Substitutions in an antibody Fv modelled against 2-oxoacid:ferredoxin oxidoreductase subunit gamma

The target is 2-oxoacid:ferredoxin oxidoreductase subunit gamma from Myxococcia.

Target sequence: MLTRVRFGGLGGQGIVMAGSLLGEAATLAGLHAAGSNSYGAAARGTACRSDVVLSDVEIDYPHVTTADVLAVMSQAALDKYLPALAPGGLVFADDFSLRRAPEGNVAFHAVPATHVAVREFGSRQGANIVMLGVVLGATGVLAREPVEEAIRRTVRPRFHEANLRALALGFDLGRPLAAGGRS

Starting Fv, numbered sequentially along each chain: VH: QVQLVQSGAEVKKPGASVKVSCKASGYTFIEYPMNWVRQAPGQGLEWMGWINPFNGKTNYAQKVQGRVTMTADTSTSTAYMDLRSLRSDDTAVYYCARDSYDVDRDYIISLAVWGQGTTVTVSS VL: DIVMTQTPLSLSVTPGQPASISCKSSQSVVNALGRIELYWYLQKPGQPPQLLIYEASNRFSGVPDRFSGSGSGTDFTLKISRVEAEDVGIYYCMQDFDEPITFGQGTKVEIK

Computed backbone of the complex, before any changes:
Amino acid sequence: MLTRVRFGGLGGQGIVMAGSLLGEAATLAGLHAAGSNSYGAAARGTACRSDVVLSDVEIDYPHVTTADVLAVMSQAALDKYLPALAPGGLVFADDFSLRRAPEGNVAFHAVPATHVAVREFGSRQGANIVMLGVVLGATGVLAREPVEEAIRRTVRPRFHEANLRALALGFDLGRPLAAGGRS
Amino acid sequence: QVQLVQSGAEVKKPGASVKVSCKASGYTFIEYPMNWVRQAPGQGLEWMGWINPFNGKTNYAQKVQGRVTMTADTSTSTAYMDLRSLRSDDTAVYYCARDSYDVDRDYIISLAVWGQGTTVTVSS
Amino acid sequence: DIVMTQTPLSLSVTPGQPASISCKSSQSVVNALGRIELYWYLQKPGQPPQLLIYEASNRFSGVPDRFSGSGSGTDFTLKISRVEAEDVGIYYCMQDFDEPITFGQGTKVEIK
């Protein structure tokens, strides 16, 4: 099994953190993982991305040129990365920043990641981890527990509980979206 | 503009307690834990612990464990550090400090914003 | 606890000349994602510490480019290419790889 996951958004939305946690968690779960990031040249309004390839066998091509799962937190990222969605690929988008749904016959789910973060934490912070949870719950690409362990290993202790809560909320949002998922 | 404004200087006798306040403004208070750091006269910096206003959880440095209580009042955006059973070697400047965030690197920058400090003098 | 050892503990510099401060940690401060949890602060007389460098080499907002940091693993260096009068104070390295957060002893920088 090989899955190509792309997180996309704007600078300041924690996109690289979300992808990096998934890659680390895949390794902790005994999978092969390869990742790459685009931070952008810091330009506000410029899309950024974090790409992760997960596989139960050795990875021969470690780049995401097309994605099986696209999770986005901005309209700019949706517009930029949708053309590279693989046939049958899944799209999850934070509805806070959406102005329009994707055109065509696309497996698309708008999710209230930022709204959940604001309701739970009083701020948009953590919405990236909610989106990560949605991907886990909806696709089953990886179990939640290795991601929780990745958080414990890489996030400073003073931020653990907020991030673990955000992940759990996202997982619960994603579970009902699992119908028709392939893995 | 993120600001941390601390309460004024305190003079205490050994065995008393002191409660230092840190009023936060310019950001969403529950978004960041608040750290406390002290500096004895002519000495270096010593981390005392943190409180997360999101859920009230704390972690204290071993040296002050059992004598310190850190609290947060989300309605006033104010963190407190209460140190009990004061000794002369608790004489120090006490700082609150908050992390910040590097948008371009997607990275939490530790202890980037500091309060002005509160001098606590413990003398008989 | 991670021990942070600074050298020298005191440094007297002619204005306009370079300065260099070493910080050694008792263990690696690089996390599993490759982030270096090493910081440099300046405490000017009568002021709280102010952040200069994070992740060993990144200048914080508003910090002049005469300040530069380098190093990895356990050995780190802060350099000031041309010391100015406003650079007087005590410099601390700090790690936030593991709790407790710990600081070096400080390096006092003075102008001759």

All structures and binding outcomes here are predictions, with no experimental measurements behind them.

Relative to the starting design, the first reference, light N31R/A32G is predicted to bind better. In CDR-L1, Asn31 only grazes target Thr154, whereas the longer Arg31 lies along Thr154, Val155 and Arg156 and hydrogen-bonds to the Val155 backbone. Light Gly32 exchanges the faint contacts of alanine for a main-chain hydrogen bond with target Arg153. Both substitutions enter the reference.

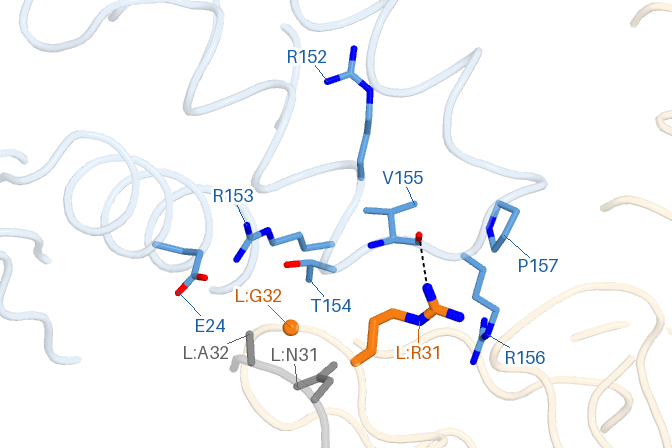
Light N31R/A32G beside target Arg153 to Arg156, with old side chains gray, new ones orange and target residues blue. The close-ups each come from a single predicted structure, whose polar contacts are dashed; a bond that most other predictions lack is treated as absent in the text.

In round 2, heavy Y107S/I108Y is predicted to destabilize the complex. Tyr107 in CDR-H3 hydrogen-bonds to target Arg156, which the short serine apparently cannot reach. Heavy Tyr108 keeps the isoleucine's contacts with target Arg156 and Phe159 and adds a hydrogen bond to Gln125, evidently without compensating. The reference stands.

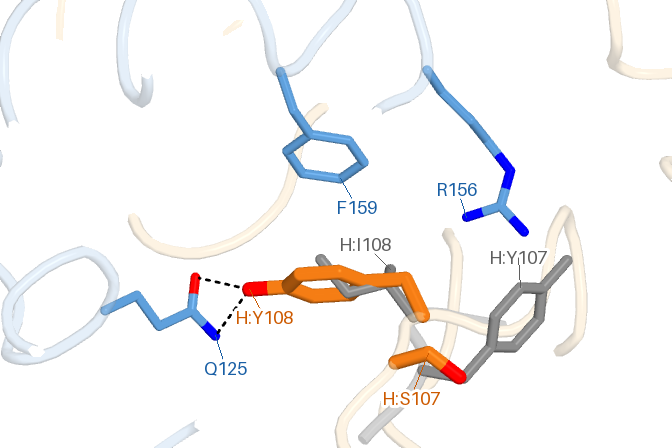
Heavy Y107S/I108Y with target Gln125, Arg156 and Phe159.

Heavy D104L/Y107H, in round 3, seems to hurt predicted binding and is not kept. Heavy Leu104, like the aspartate before it, only skims the target near Tyr39. Heavy His107 forms no lasting contact, so the bond to target Arg156 is again missing. This suggests that tyrosine's reach and hydroxyl matter, although neither round changes it alone.

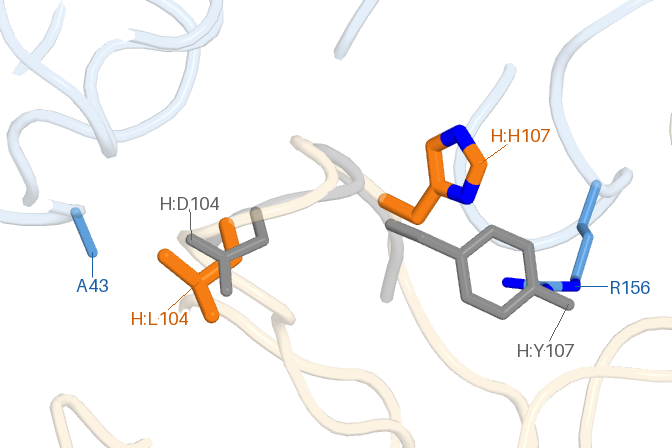
Heavy D104L/Y107H with target Ala43 and Arg156.

In round 4, the heavy I108Y/light G32W variant is expected to associate less readily than the reference and is set aside. Heavy Tyr108 again reaches target Gln125. Light Trp32 rests against target Glu24, Leu28 and Arg153, but the glycine's main-chain bond disappears, as does the hold of light Arg31 on target Val155. The bulky indole may dislodge CDR-L1, though the tyrosine could share the cost.

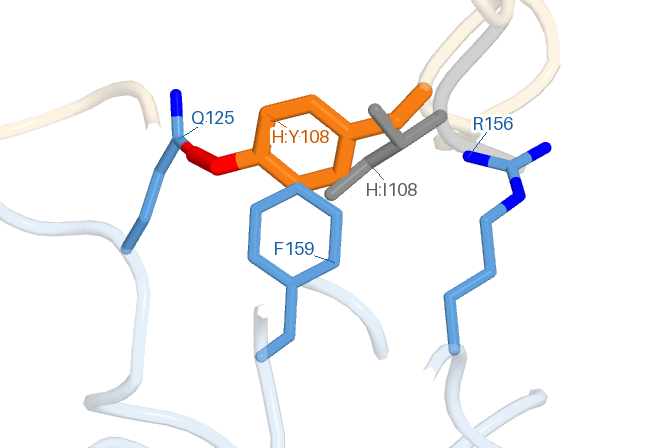
Heavy I108Y with target Gln125, Arg156 and Phe159.

Relative to the reference, heavy D106I in round 5 is predicted to bind far worse and is dropped. Asp106 in CDR-H3 sits against target Gly14 and hydrogen-bonds to the Met17 backbone, near the start of a helix. Carboxylates suit such sites, where backbone amides lack partners, and isoleucine cannot accept these bonds. The variant cannot be placed reliably on the target, suggesting that the aspartate is an anchor.

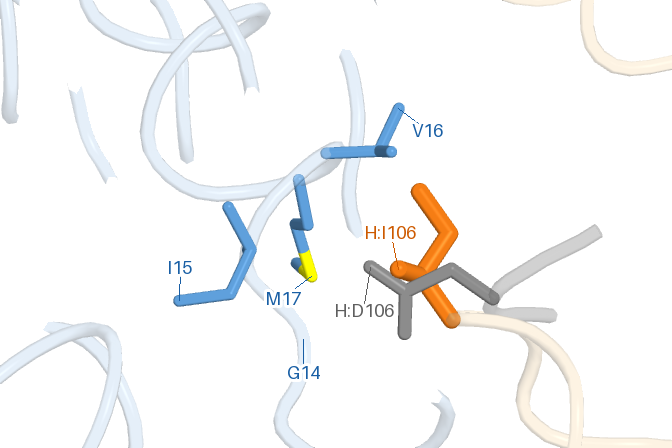
Heavy D106I with target Gly14, Ile15, Val16 and Met17.

In round 6, heavy I30T/Y101P is predicted to stabilize the complex. Both positions lose contact: Thr30 in CDR-H1 loosens the isoleucine's fit against target Gly122, and Pro101 in CDR-H3 gives up the tyrosine's contact with Gly12. However, heavy Val103 now meets target Gly12, and heavy Glu31 and Tyr32 engage target Gln125. Proline may favorably stiffen the loop, but the contacts do not establish a cause. The pair is carried forward.

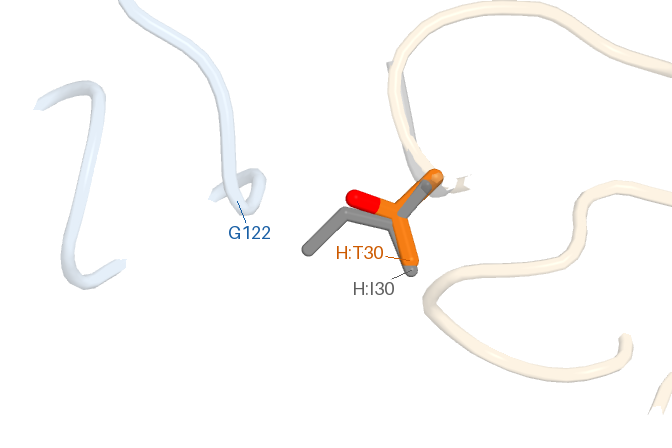
Heavy I30T beside target Gly122.

Heavy D104N/D106K, in round 7, seems to hurt predicted binding severely and is discarded. Heavy position 104 remains marginal. In the reference, heavy Asp106 bonds to the backbone of target Ile15, Val16 and Met17, whereas lysine merely brushes Met17 and Tyr39. A positive charge is poorly matched to the start of a helix and is the likelier cause. Heavy Tyr107 also loses target Arg156.

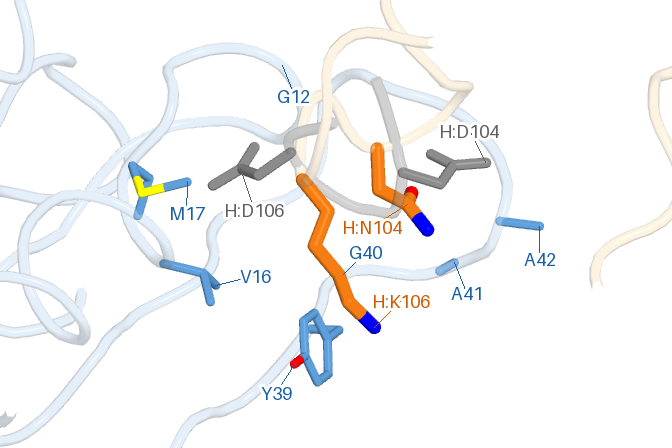
Heavy D104N/D106K with target Gly12, Val16, Met17 and Tyr39.

In round 8, the heavy D106V/light D96Y variant is expected to associate less readily, so the reference is retained. Heavy Val106 makes none of the aspartate's backbone bonds. In CDR-L3, Tyr96 contacts target Arg156 and Arg158 and hydrogen-bonds to the latter, but forfeits the aspartate's salt bridges to both. The Fv shifts on the target, plausibly because two acidic anchors are removed together.

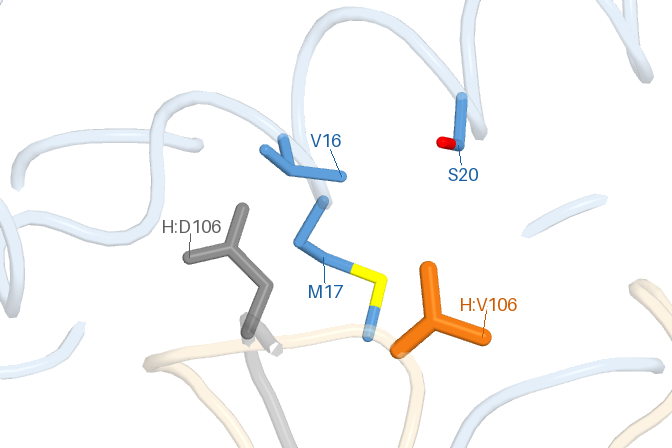
Heavy D106V with target Val16, Met17 and Ser20, the old binder overlaid on the new pose.

Relative to the reference, heavy F54Y/light L33E in round 9 is predicted to bind worse and is not adopted. In CDR-H2, Tyr54 adds a hydrogen bond to the backbone of target Glu120 and stays against Phe121, but loses Gly122. Light Leu33 nestles against target Ser20 and Thr154, whereas glutamate makes only glancing contacts, one with the like-charged Glu24. Lost nonpolar packing may outweigh the new bond.

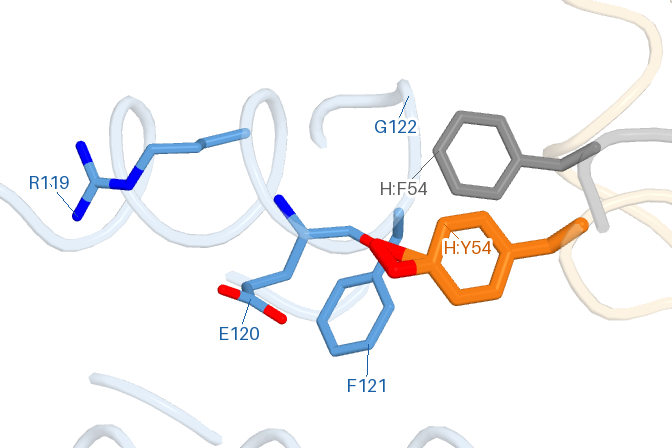
Heavy F54Y with target Arg119, Glu120, Phe121 and Gly122.

In round 10, heavy P33F is predicted to stabilize the complex and joins the reference. This CDR-H1 position contacts target Arg158 and Phe159 both before and after the substitution, while heavy Ile108 loses its contact with Phe159. No new partner explains the gain, but an aromatic ring may cover the arginine and phenylalanine more fully than proline does.

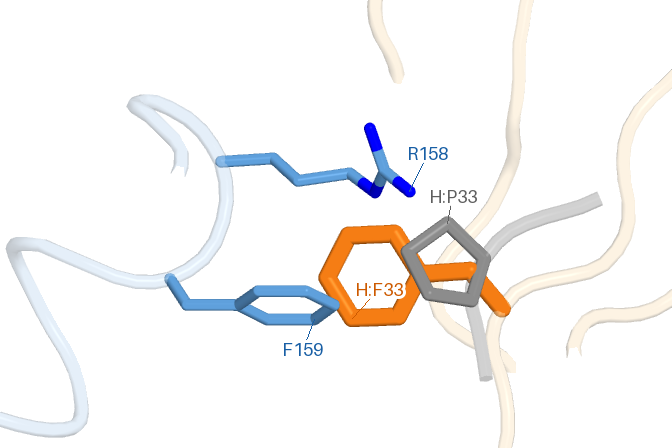
Heavy P33F with target Arg158 and Phe159.

Heavy T30N/light D96Q, in round 11, seems to hurt predicted binding and is left out. Heavy Asn30 loses contacts that are already faint with threonine. Light Gln96 hydrogen-bonds to target Arg156, but, being neutral, cannot replace the salt bridges to Arg156 and Arg158. As in round 8, the lost charge is a plausible cause.

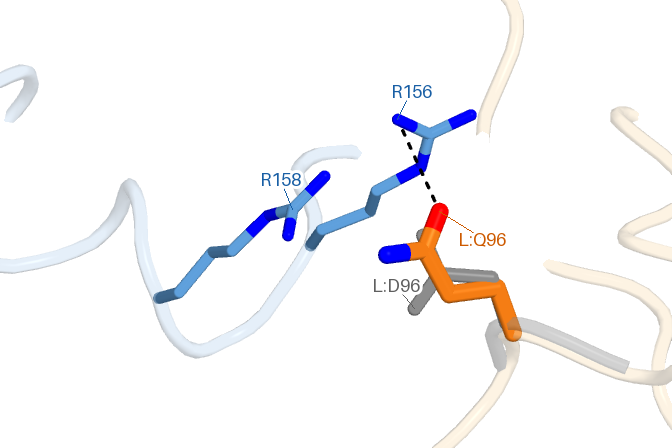
Light D96Q with target Arg156 and Arg158.

In round 12, the light R31N/G32A variant is expected to associate less readily, and the reference is unchanged. With these starting residues restored, light Asn31 contacts target Thr154 and bonds to its backbone but does not extend to Val155 or Arg156. Light Ala32 touches target Arg153 without the main-chain bond. The comparison mirrors round 1.

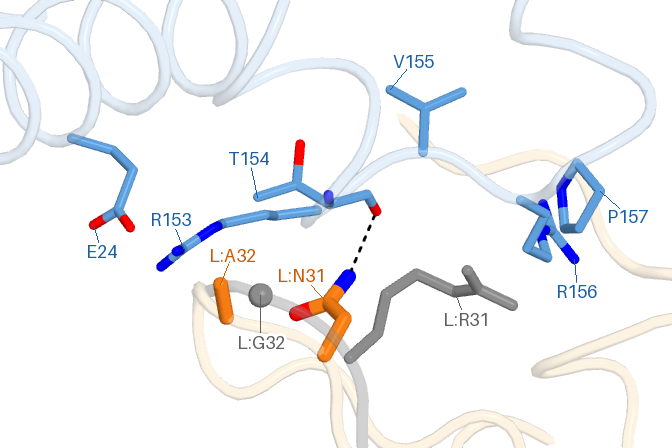
Light R31N/G32A beside target Glu24 and Arg153 to Pro157.

Relative to the reference, heavy K57D in round 13 is predicted to bind about the same, and lysine is kept. The substitution turns a CDR-H2 salt bridge with target Glu161 into a close pairing of like charges. The contacts do not explain this tolerance, although solvent may screen the site.

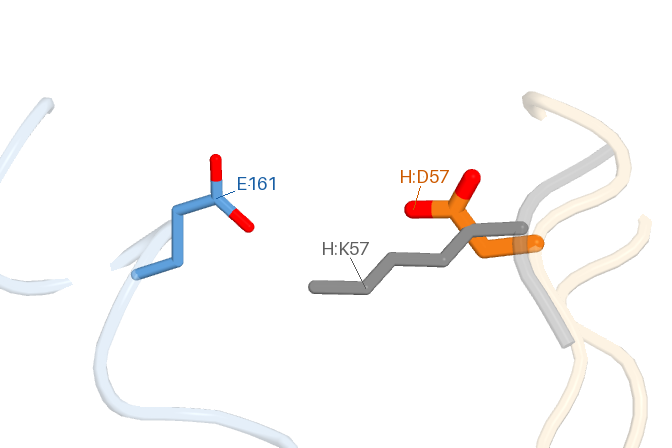
Heavy K57D beside target Glu161.

In round 14, light R31N is predicted to destabilize the complex and is not retained. Asparagine again bonds to the backbone of target Thr154 and forgoes the arginine's contacts with Val155 and Arg156. Because light Gly32 stays in place, this round shows that Arg31 contributes in its own right, presumably through its longer reach.

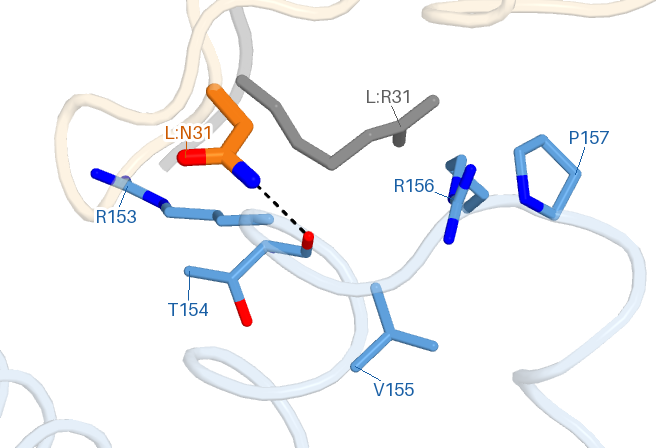
Light R31N beside target Arg153 to Pro157.

The best design is the reference from round 10, combining heavy I30T/P33F/Y101P with light N31R/A32G. It has a confidently modelled interface and is predicted to bind far better than the start.

Final sequence: VH: QVQLVQSGAEVKKPGASVKVSCKASGYTFTEYFMNWVRQAPGQGLEWMGWINPFNGKTNYAQKVQGRVTMTADTSTSTAYMDLRSLRSDDTAVYYCARDSPDVDRDYIISLAVWGQGTTVTVSS VL: DIVMTQTPLSLSVTPGQPASISCKSSQSVVRGLGRIELYWYLQKPGQPPQLLIYEASNRFSGVPDRFSGSGSGTDFTLKISRVEAEDVGIYYCMQDFDEPITFGQGTKVEIK

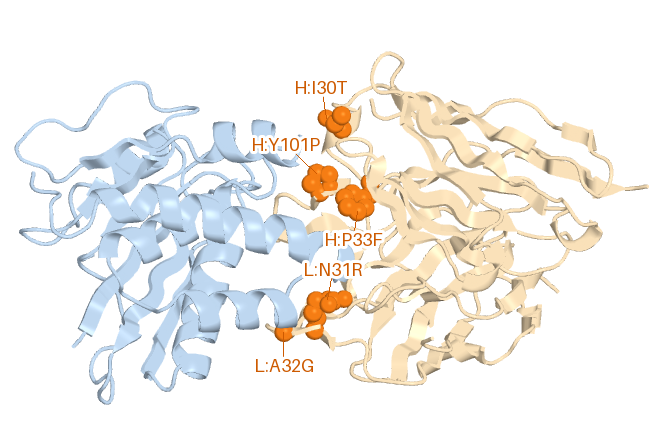
The final complex, with the target pale blue, the Fv pale orange and side chains that differ from the start as orange spheres.

The predictions favor a binder that holds two main sites. The backbone of target Gly14 to Met17 calls for a compact carboxylate, supplied by heavy Asp106. Target Arg156 and Arg158 call for acids and hydrogen-bond partners: light Asp96 bridges both, light Glu37, light Tyr39 and heavy Tyr107 engage Arg156, and heavy Asp99 and light Glu99 pair with Arg158.

Around these sites, the models favor an aromatic ring at heavy 33 against target Arg158 and Phe159, and arginine at light 31 along target Thr154 to Arg156. Light Gly32, light Leu33 and heavy Phe54 are best retained, though none is varied alone. The charge at heavy 57 appears unimportant. The clearest thing to avoid is a hydrophobic or basic residue at heavy 106. Paired substitutions also argue against neutralizing light 96, shortening heavy 107 or placing tyrosine at heavy 108.